# Binding a helical face of a nucleotidyltransferase

A phenylalanine ring projects from a helix of this nucleotidyltransferase from unclassified Eubacteriales, with acidic side chains a turn away. The binder is a 126-residue nanobody that covers this ring and reaches across to a neighboring helix. Every structure and change in binding described here comes from computation, and none has been checked by measurement.

Target sequence: MNSTIILNTIKKYRNNFIEYGISKIGLFGSYINDSNNEESDIDILIKFEEGKKNFDNYISIKFLLEDIFNKKVDLVDEDCIREELKYSILGSVMYV

Starting nanobody: QVQLVESGGGLVQAGGSLRLSCAASGRTFDIVFMGWFRQAPGKEREIVGAINRKIGSIYYADSVRGRVTISRDYAQNTVYLQMNSLKPEDTAVYYCAAGVLIYDYYYNYPVLKRYWGQGTQVTVSS

In silico complex, binder last:
Amino acid sequence: MNSTIILNTIKKYRNNFIEYGISKIGLFGSYINDSNNEESDIDILIKFEEGKKNFDNYISIKFLLEDIFNKKVDLVDEDCIREELKYSILGSVMYV
Amino acid sequence: QVQLVESGGGLVQAGGSLRLSCAASGRTFDIVFMGWFRQAPGKEREIVGAINRKIGSIYYADSVRGRVTISRDYAQNTVYLQMNSLKPEDTAVYYCAAGVLIYDYYYNYPVLKRYWGQGTQVTVSS
């Protein structure tokens, strides 16, 4: 499973992200950097619409993505990234 | 449609334990996750914990971490919440919830919809 397949699959479920208040979604980490293997978690970045942040929606989308890909998903909220990691993550993300 | 039935609530002394169960019936094949939420009087509903059906990953809220355990049966249509070291602040109505993929004929892609049980009262006396 490669980044193109992952990104295209995420695009198919876009109505869920809108319904759950997500304005941006993208892929980063090992699947972008060619360092992934069968044990690799899928690293996904999201941003909530202004005023739409809701932890119940966050966890619902995390579990949805895990169901879709049958793998653990590390779902990262853009607004919660530690400052020292922000440049690296945002510079590598491939948005849907 | 998915129906969720909770059981196991009741009155318990502080420091005690309770085990809640939730049985799902109906169109259970498309369940993505099941979990537990609670609502204390005058407060907003909050997640307690949930389990992903396919890969079995589990989330616990920080307020209960280390005191609760989510488990499931092999059919994965029943989930359990074991609650230990209960405190008066755990008093709430506990709701089972399930996220289910719904396929709409007019849209090409499924939509995740959340279903709720009727709730079961847990009261922790001091």

Numbering runs sequentially along each chain and does not follow an antibody scheme. The ring is the target's Phe63, surrounded by the binder's CDR1 and CDR2 loops, while CDR3 lies over the target's Tyr13, Asn16 and Tyr20. All changes are in the binder. Each mutant is made from, and compared with, the best design so far, called the template.

## The loops around the target's Phe63

There is reason to expect that Ser57Asn in CDR2, together with Tyr109Leu in CDR3, makes binding much weaker. Asn57 keeps the serine's hydrogen bond to target Glu66, and position 109 shifts from target Lys12 to Tyr13. Nearby, the binder's Asn52 trades its hydrogen bond with the backbone of target Phe63 for one with Glu66. CDR2 may be sitting less well, but this pair cannot tell us which change is responsible.

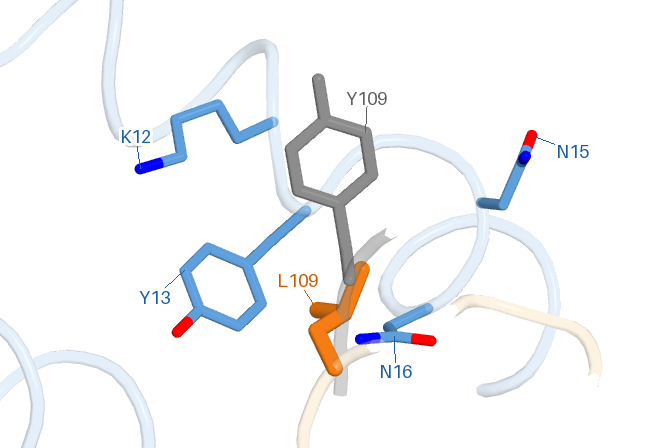
Tyr109Leu is shown near target Lys12, Tyr13, Asn15 and Asn16, with the old side chain gray, the new one orange and target residues blue. Throughout, dashed lines are the polar contacts of just the one model drawn; only those that persist from model to model count as bonds in the text.

Under Val32Arg, predicted affinity drops sharply. This CDR1 valine rests against target Phe63 and Asp67, whereas the mutant yields no reliable bound structure. Arginine might seem a natural partner for the aspartate, but the spot probably suits a compact, nonpolar side chain better.

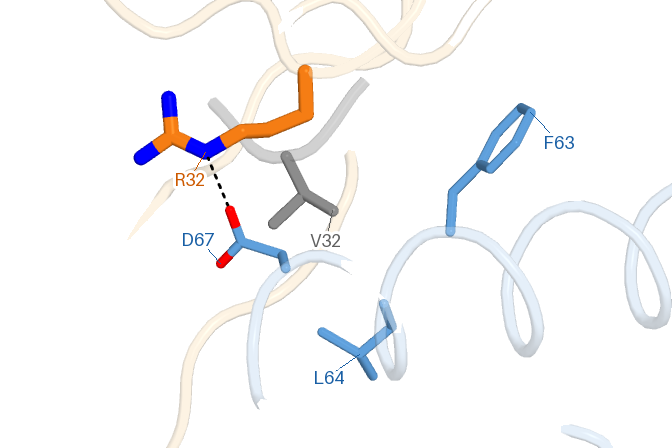
Val32Arg is shown with target Phe63, Leu64 and Asp67.

The Phe33Ala mutant's computed affinity is far lower than the template's. The CDR1 phenylalanine lies against target Ser60 and Phe63, and with alanine the complex cannot be modelled with confidence. Cutting the ring back to a methyl group likely leaves a gap in the hydrophobic center of the interface.

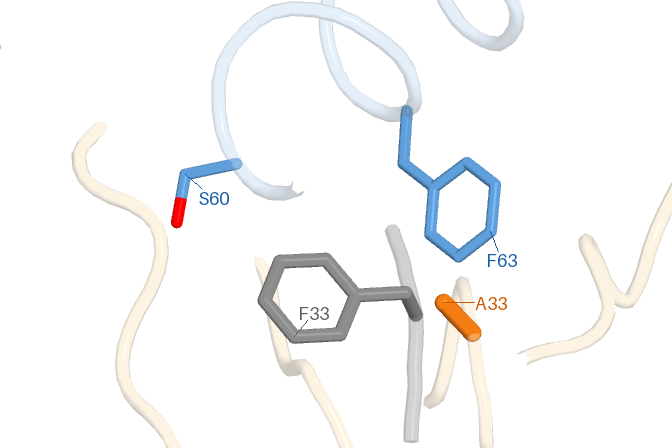
Phe33Ala is shown with target Ser60 and Phe63.

As a result of Ile55Thr and Tyr109Arg, predicted affinity decreases greatly. In the template, Ile55 of CDR2 touches target Glu66, Asn70, Lys71 and Lys72, and Tyr109 leans on target Lys12. The mutant has no dependable pose. Threonine offers less nonpolar surface and arginine could bring positive charge near a lysine, so either might do harm.

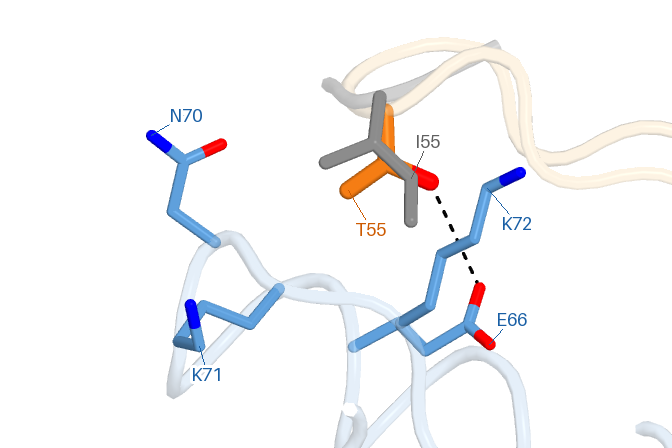
Ile55Thr is shown with target Glu66, Asn70, Lys71 and Lys72.

With Asn52Gln in place, the binder is predicted to outperform the template. Like asparagine, this CDR2 glutamine lies against target Phe63 and hydrogen-bonds to its backbone, but it also reaches target Glu66. The extra methylene seems to extend the packing while preserving the amide's role. This mutant becomes the template.

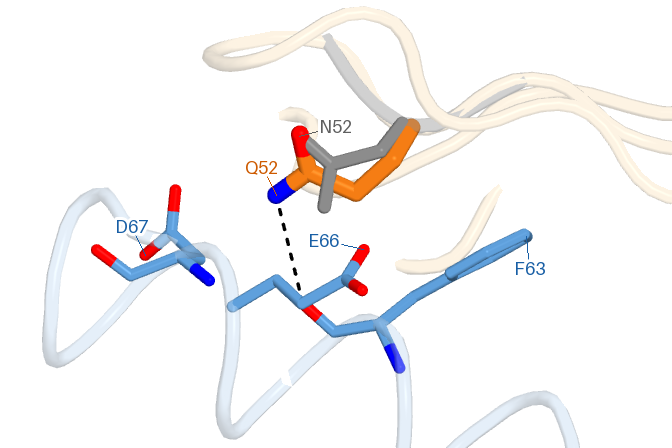
Asn52Gln is shown with target Phe63, Glu66 and Asp67.

## CDR3 and the neighboring helix

We can expect Val111Leu to strengthen binding. Valine only grazes target Asn16, while the longer leucine settles against target Asn15, which the binder's Tyr107 stops touching. The added reach may give a closer fit at this edge. Leu111 is carried forward.

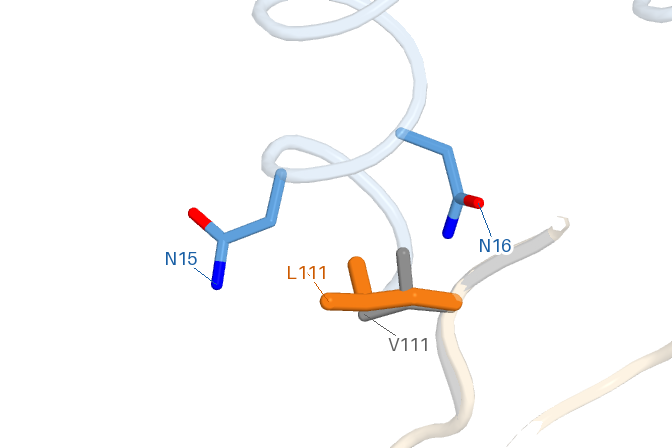
Val111Leu is shown with target Asn15 and Asn16.

Under Pro110Asn, modelled affinity moves downward. The backbone hydrogen bond to target Asn16 survives, but the proline's packing against target Tyr13 does not. The binder's Ile47, Ala50 and Leu111 also lose contacts. A polar amide is probably a poor substitute for a small hydrocarbon surface beside that aromatic ring.

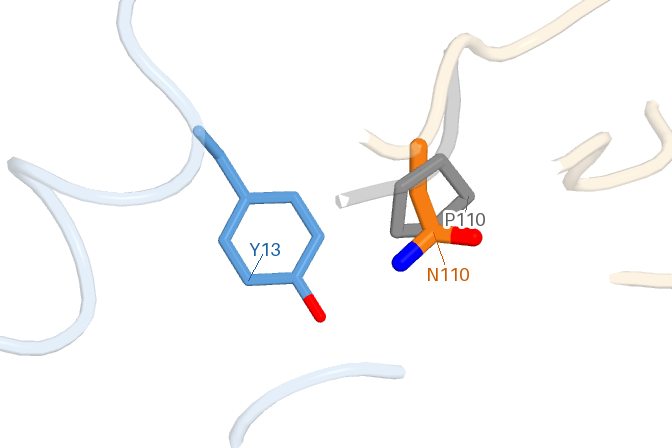
Pro110Asn is shown with target Tyr13.

The Leu112Phe mutant's predicted affinity is about the same as the template's. Phenylalanine keeps the backbone hydrogen bonds to target Asn16 and Tyr20 and the packing against Tyr20, Ser60 and Leu64, and now presses on Asn16 too. The binder's Leu101 gains target Tyr13, but its Leu111 leaves target Asn15 and its Arg114 loses a hydrogen bond to the backbone of target Asp56. These shifts may cancel, and the template stays.

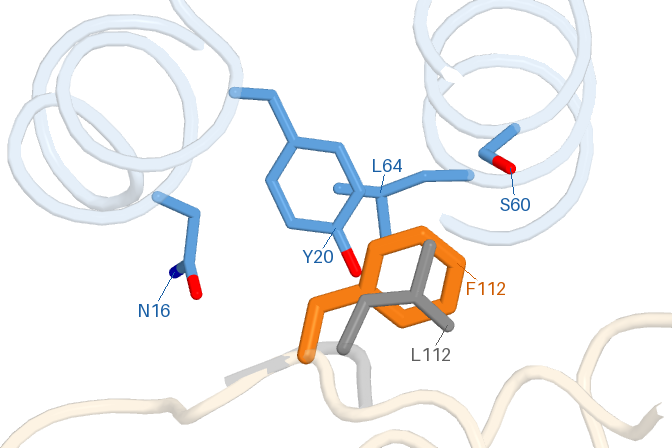
Leu112Phe is shown with target Asn16, Tyr20, Ser60 and Leu64.

After Tyr105Asp, computed affinity roughly holds. Neither side chain makes a lasting contact with the target, which likely explains why so drastic a change in size and charge matters so little. It is not kept.

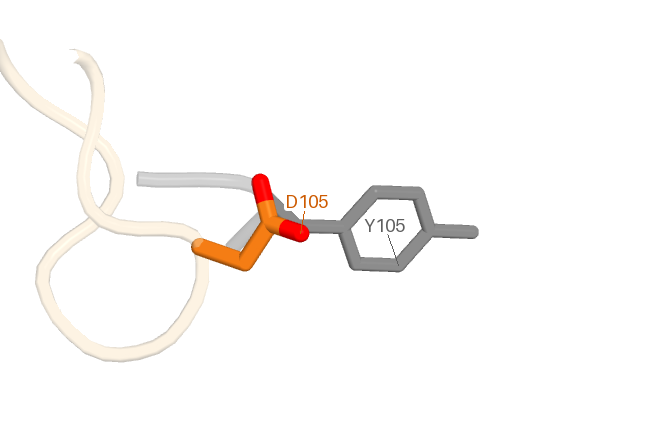
Tyr105Asp is shown, with no target residue close enough to draw.

## The CDR2 flank and the patch at the target's Tyr20

With Tyr59Arg in CDR2, the binder is predicted to roughly match the template. Arginine's long stem covers target Phe55 and Ile59, as the tyrosine does, and also reaches Phe63. Its charge, however, comes close to target Lys62, and repulsion may offset the added packing. Elsewhere, the binder's Arg114 gains a salt bridge to target Asp56 but loses other contacts. Tyr59 stays.

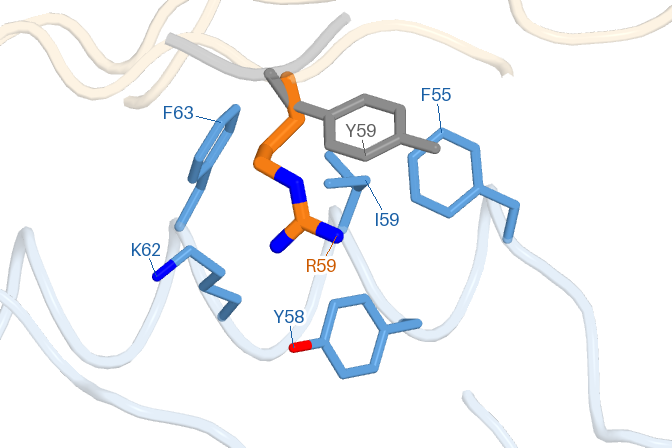
Tyr59Arg is shown with target Phe55, Tyr58, Ile59, Lys62 and Phe63.

Gly99Asn and Leu112Phe, both in CDR3, are together expected to make binding stronger. Glycine has no stable contact, whereas Asn99 hydrogen-bonds to target Tyr20. Phe112 still packs against target Tyr20, Ser60 and Leu64, though the backbone hydrogen bonds at this position disappear. Among other shifts, the binder's Ser57 meets target Phe63, its Leu101 meets target Tyr13 and its Arg114 forms a salt bridge with target Asp56, while Leu111 leaves target Asn15.

Since Leu112Phe alone makes little difference to the same template, the gain probably depends on Asn99, either by itself or in partnership with the ring. Both changes enter the template.

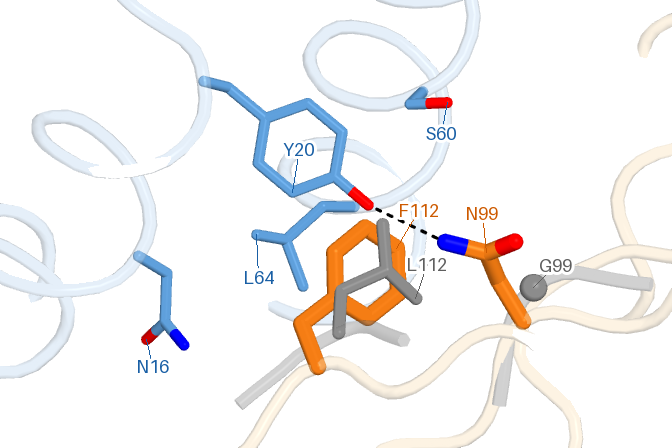
Leu112Phe and Gly99Asn are shown with target Asn16, Tyr20, Ser60 and Leu64.

Under Ser57Arg, predicted affinity falls. Serine touches target Phe63 and hydrogen-bonds to Glu66, while arginine does neither and puts its charge near target Lys72. The binder's Gln52 and Lys54 also lose their hydrogen bonds to the target backbone, although Gln52 gains one to Glu66. A large side chain here appears to unsettle CDR2, so serine remains.

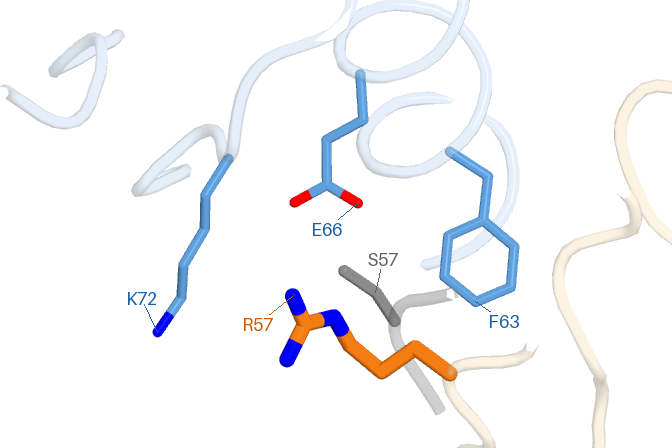
Ser57Arg is shown with target Phe63, Glu66 and Lys72.

## The CDR3 rim

The mutant combining Ile51Met and Pro110Ala has about the same computed affinity as the template. Position 51, in CDR2, only brushes target Phe63 with either side chain. Ala110 retains both the packing on target Tyr13 and the backbone hydrogen bond to Asn16, and the binder's Tyr103 picks up target Lys12. Set beside Pro110Asn, this suggests that a small nonpolar surface matters more than proline's ring. Neither change is adopted.

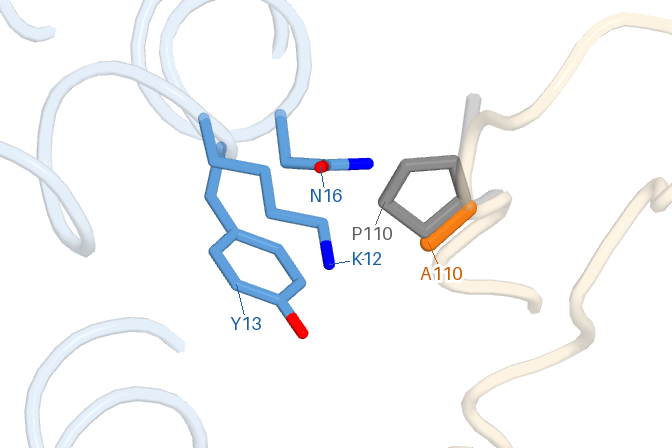
Pro110Ala is shown with target Lys12, Tyr13 and Asn16.

With Tyr109Leu on its own, predicted affinity is essentially unchanged, and the template stays. By now the tyrosine only skims target Asn15, and leucine makes no consistent contact. This casts suspicion on Ser57Asn in the first mutant, but does not settle the matter, because Tyr109 rests on target Lys12 in that earlier template.

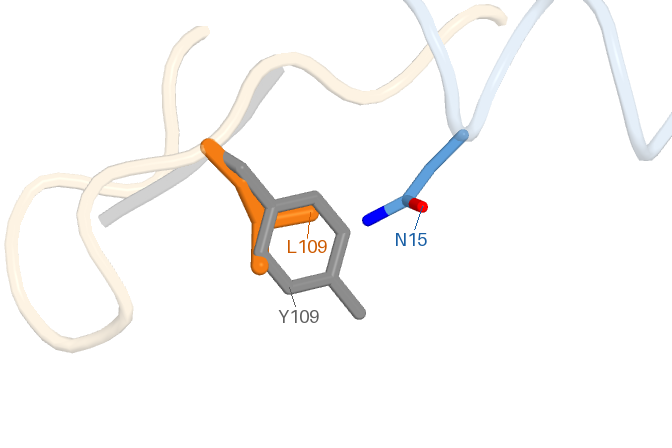
Tyr109Leu is shown with target Asn15.

## Along the target's Glu66 and Asp67

With Gln52Phe in place, the binder is predicted to fall far short of the template. Glutamine hydrogen-bonds to the backbone of target Phe63 and packs against Phe63 and Glu66, while the mutant gives no trustworthy complex. Phenylalanine cannot supply the hydrogen bond that both amides make here, and its rigid bulk may not fit.

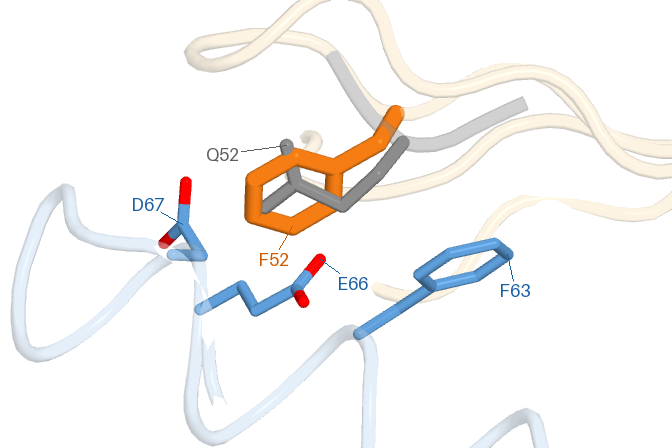
Gln52Phe is shown with target Phe63, Glu66 and Asp67.

There is reason to expect weaker binding from Ser57Arg combined with Tyr59Trp. Tryptophan covers target Phe55 and Ile59 just as tyrosine does. Arg57 this time forms a salt bridge with target Glu66 and lies against Lys72, but it gives up serine's contact with Phe63 and approaches the like charge of Lys62. Ser57Arg is also unfavorable alone, making it the likelier cause: a salt bridge need not pay off among lysines.

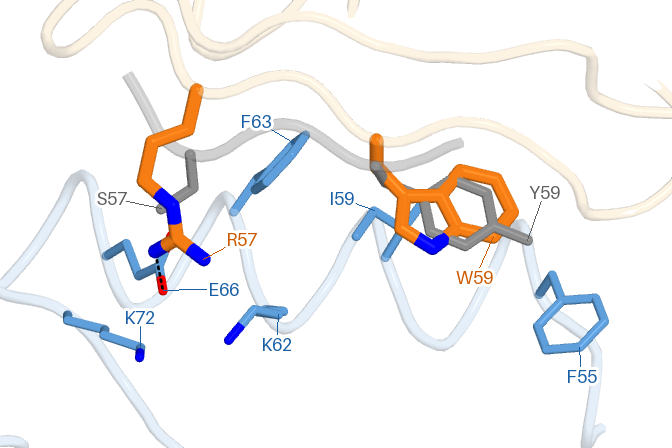
Ser57Arg and Tyr59Trp are shown with target Phe55, Ile59, Lys62, Phe63, Glu66 and Lys72.

Under Val32Ile, modelled affinity hardly moves. Both side chains rest on target Asp67, and far away the binder's Tyr109 gains contact with target Asn15. Unlike arginine, a slightly larger branched hydrocarbon seems to fit, but with no evident advantage, so valine stays.

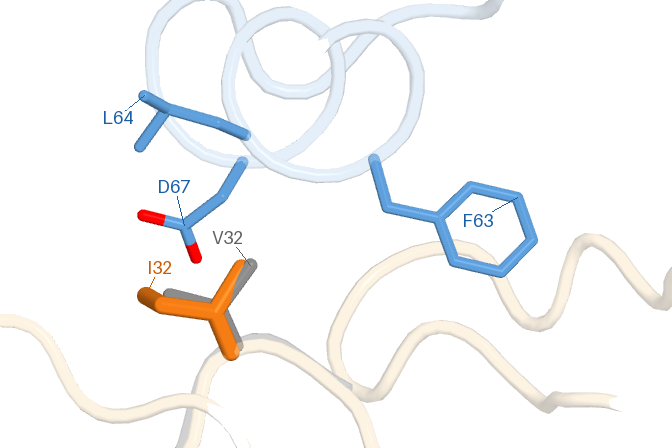
Val32Ile is shown with target Phe63, Leu64 and Asp67.

## The whole interface

The best design carries Asn52Gln, Gly99Asn, Val111Leu and Leu112Phe. It is predicted to bind much more strongly than the starting nanobody, and its interface is modelled with confidence.

Final nanobody: QVQLVESGGGLVQAGGSLRLSCAASGRTFDIVFMGWFRQAPGKEREIVGAIQRKIGSIYYADSVRGRVTISRDYAQNTVYLQMNSLKPEDTAVYYCAANVLIYDYYYNYPLFKRYWGQGTQVTVSS

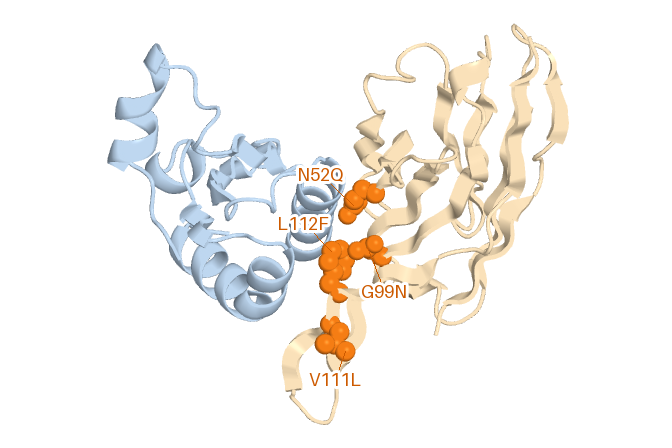
The final complex is shown with the target pale blue, the binder pale orange and the side chains that differ from the start as orange spheres.

The predictions favor a binder that encloses target Phe63, with an aromatic ring at binder position 33, a compact hydrophobe at 32 and an amide at 52, preferably glutamine, to reach the target backbone. They also favor a small serine at 57 facing target Glu66. The binder's Lys54 and Arg114 pair with target Asp67 and Asp56, and its Phe37, Ile47, Ile55 and Tyr59 supply flanking packing, though most of these are not tested individually.

In CDR3, the predictions favor Asn99 hydrogen-bonding to target Tyr20, alongside a large hydrophobe at 112, and a small nonpolar residue at 110 against target Tyr13. Leucine is preferred to valine at 111, although its contact with target Asn15 does not persist. Binder positions 105 and, in the final template, 109 appear tolerant.

The changes to avoid, by these predictions, are stripping the ring from binder position 33, replacing the amide at 52 with a ring, putting asparagine at 110, and placing arginine at 32 or 57, however inviting the target's nearby acids look.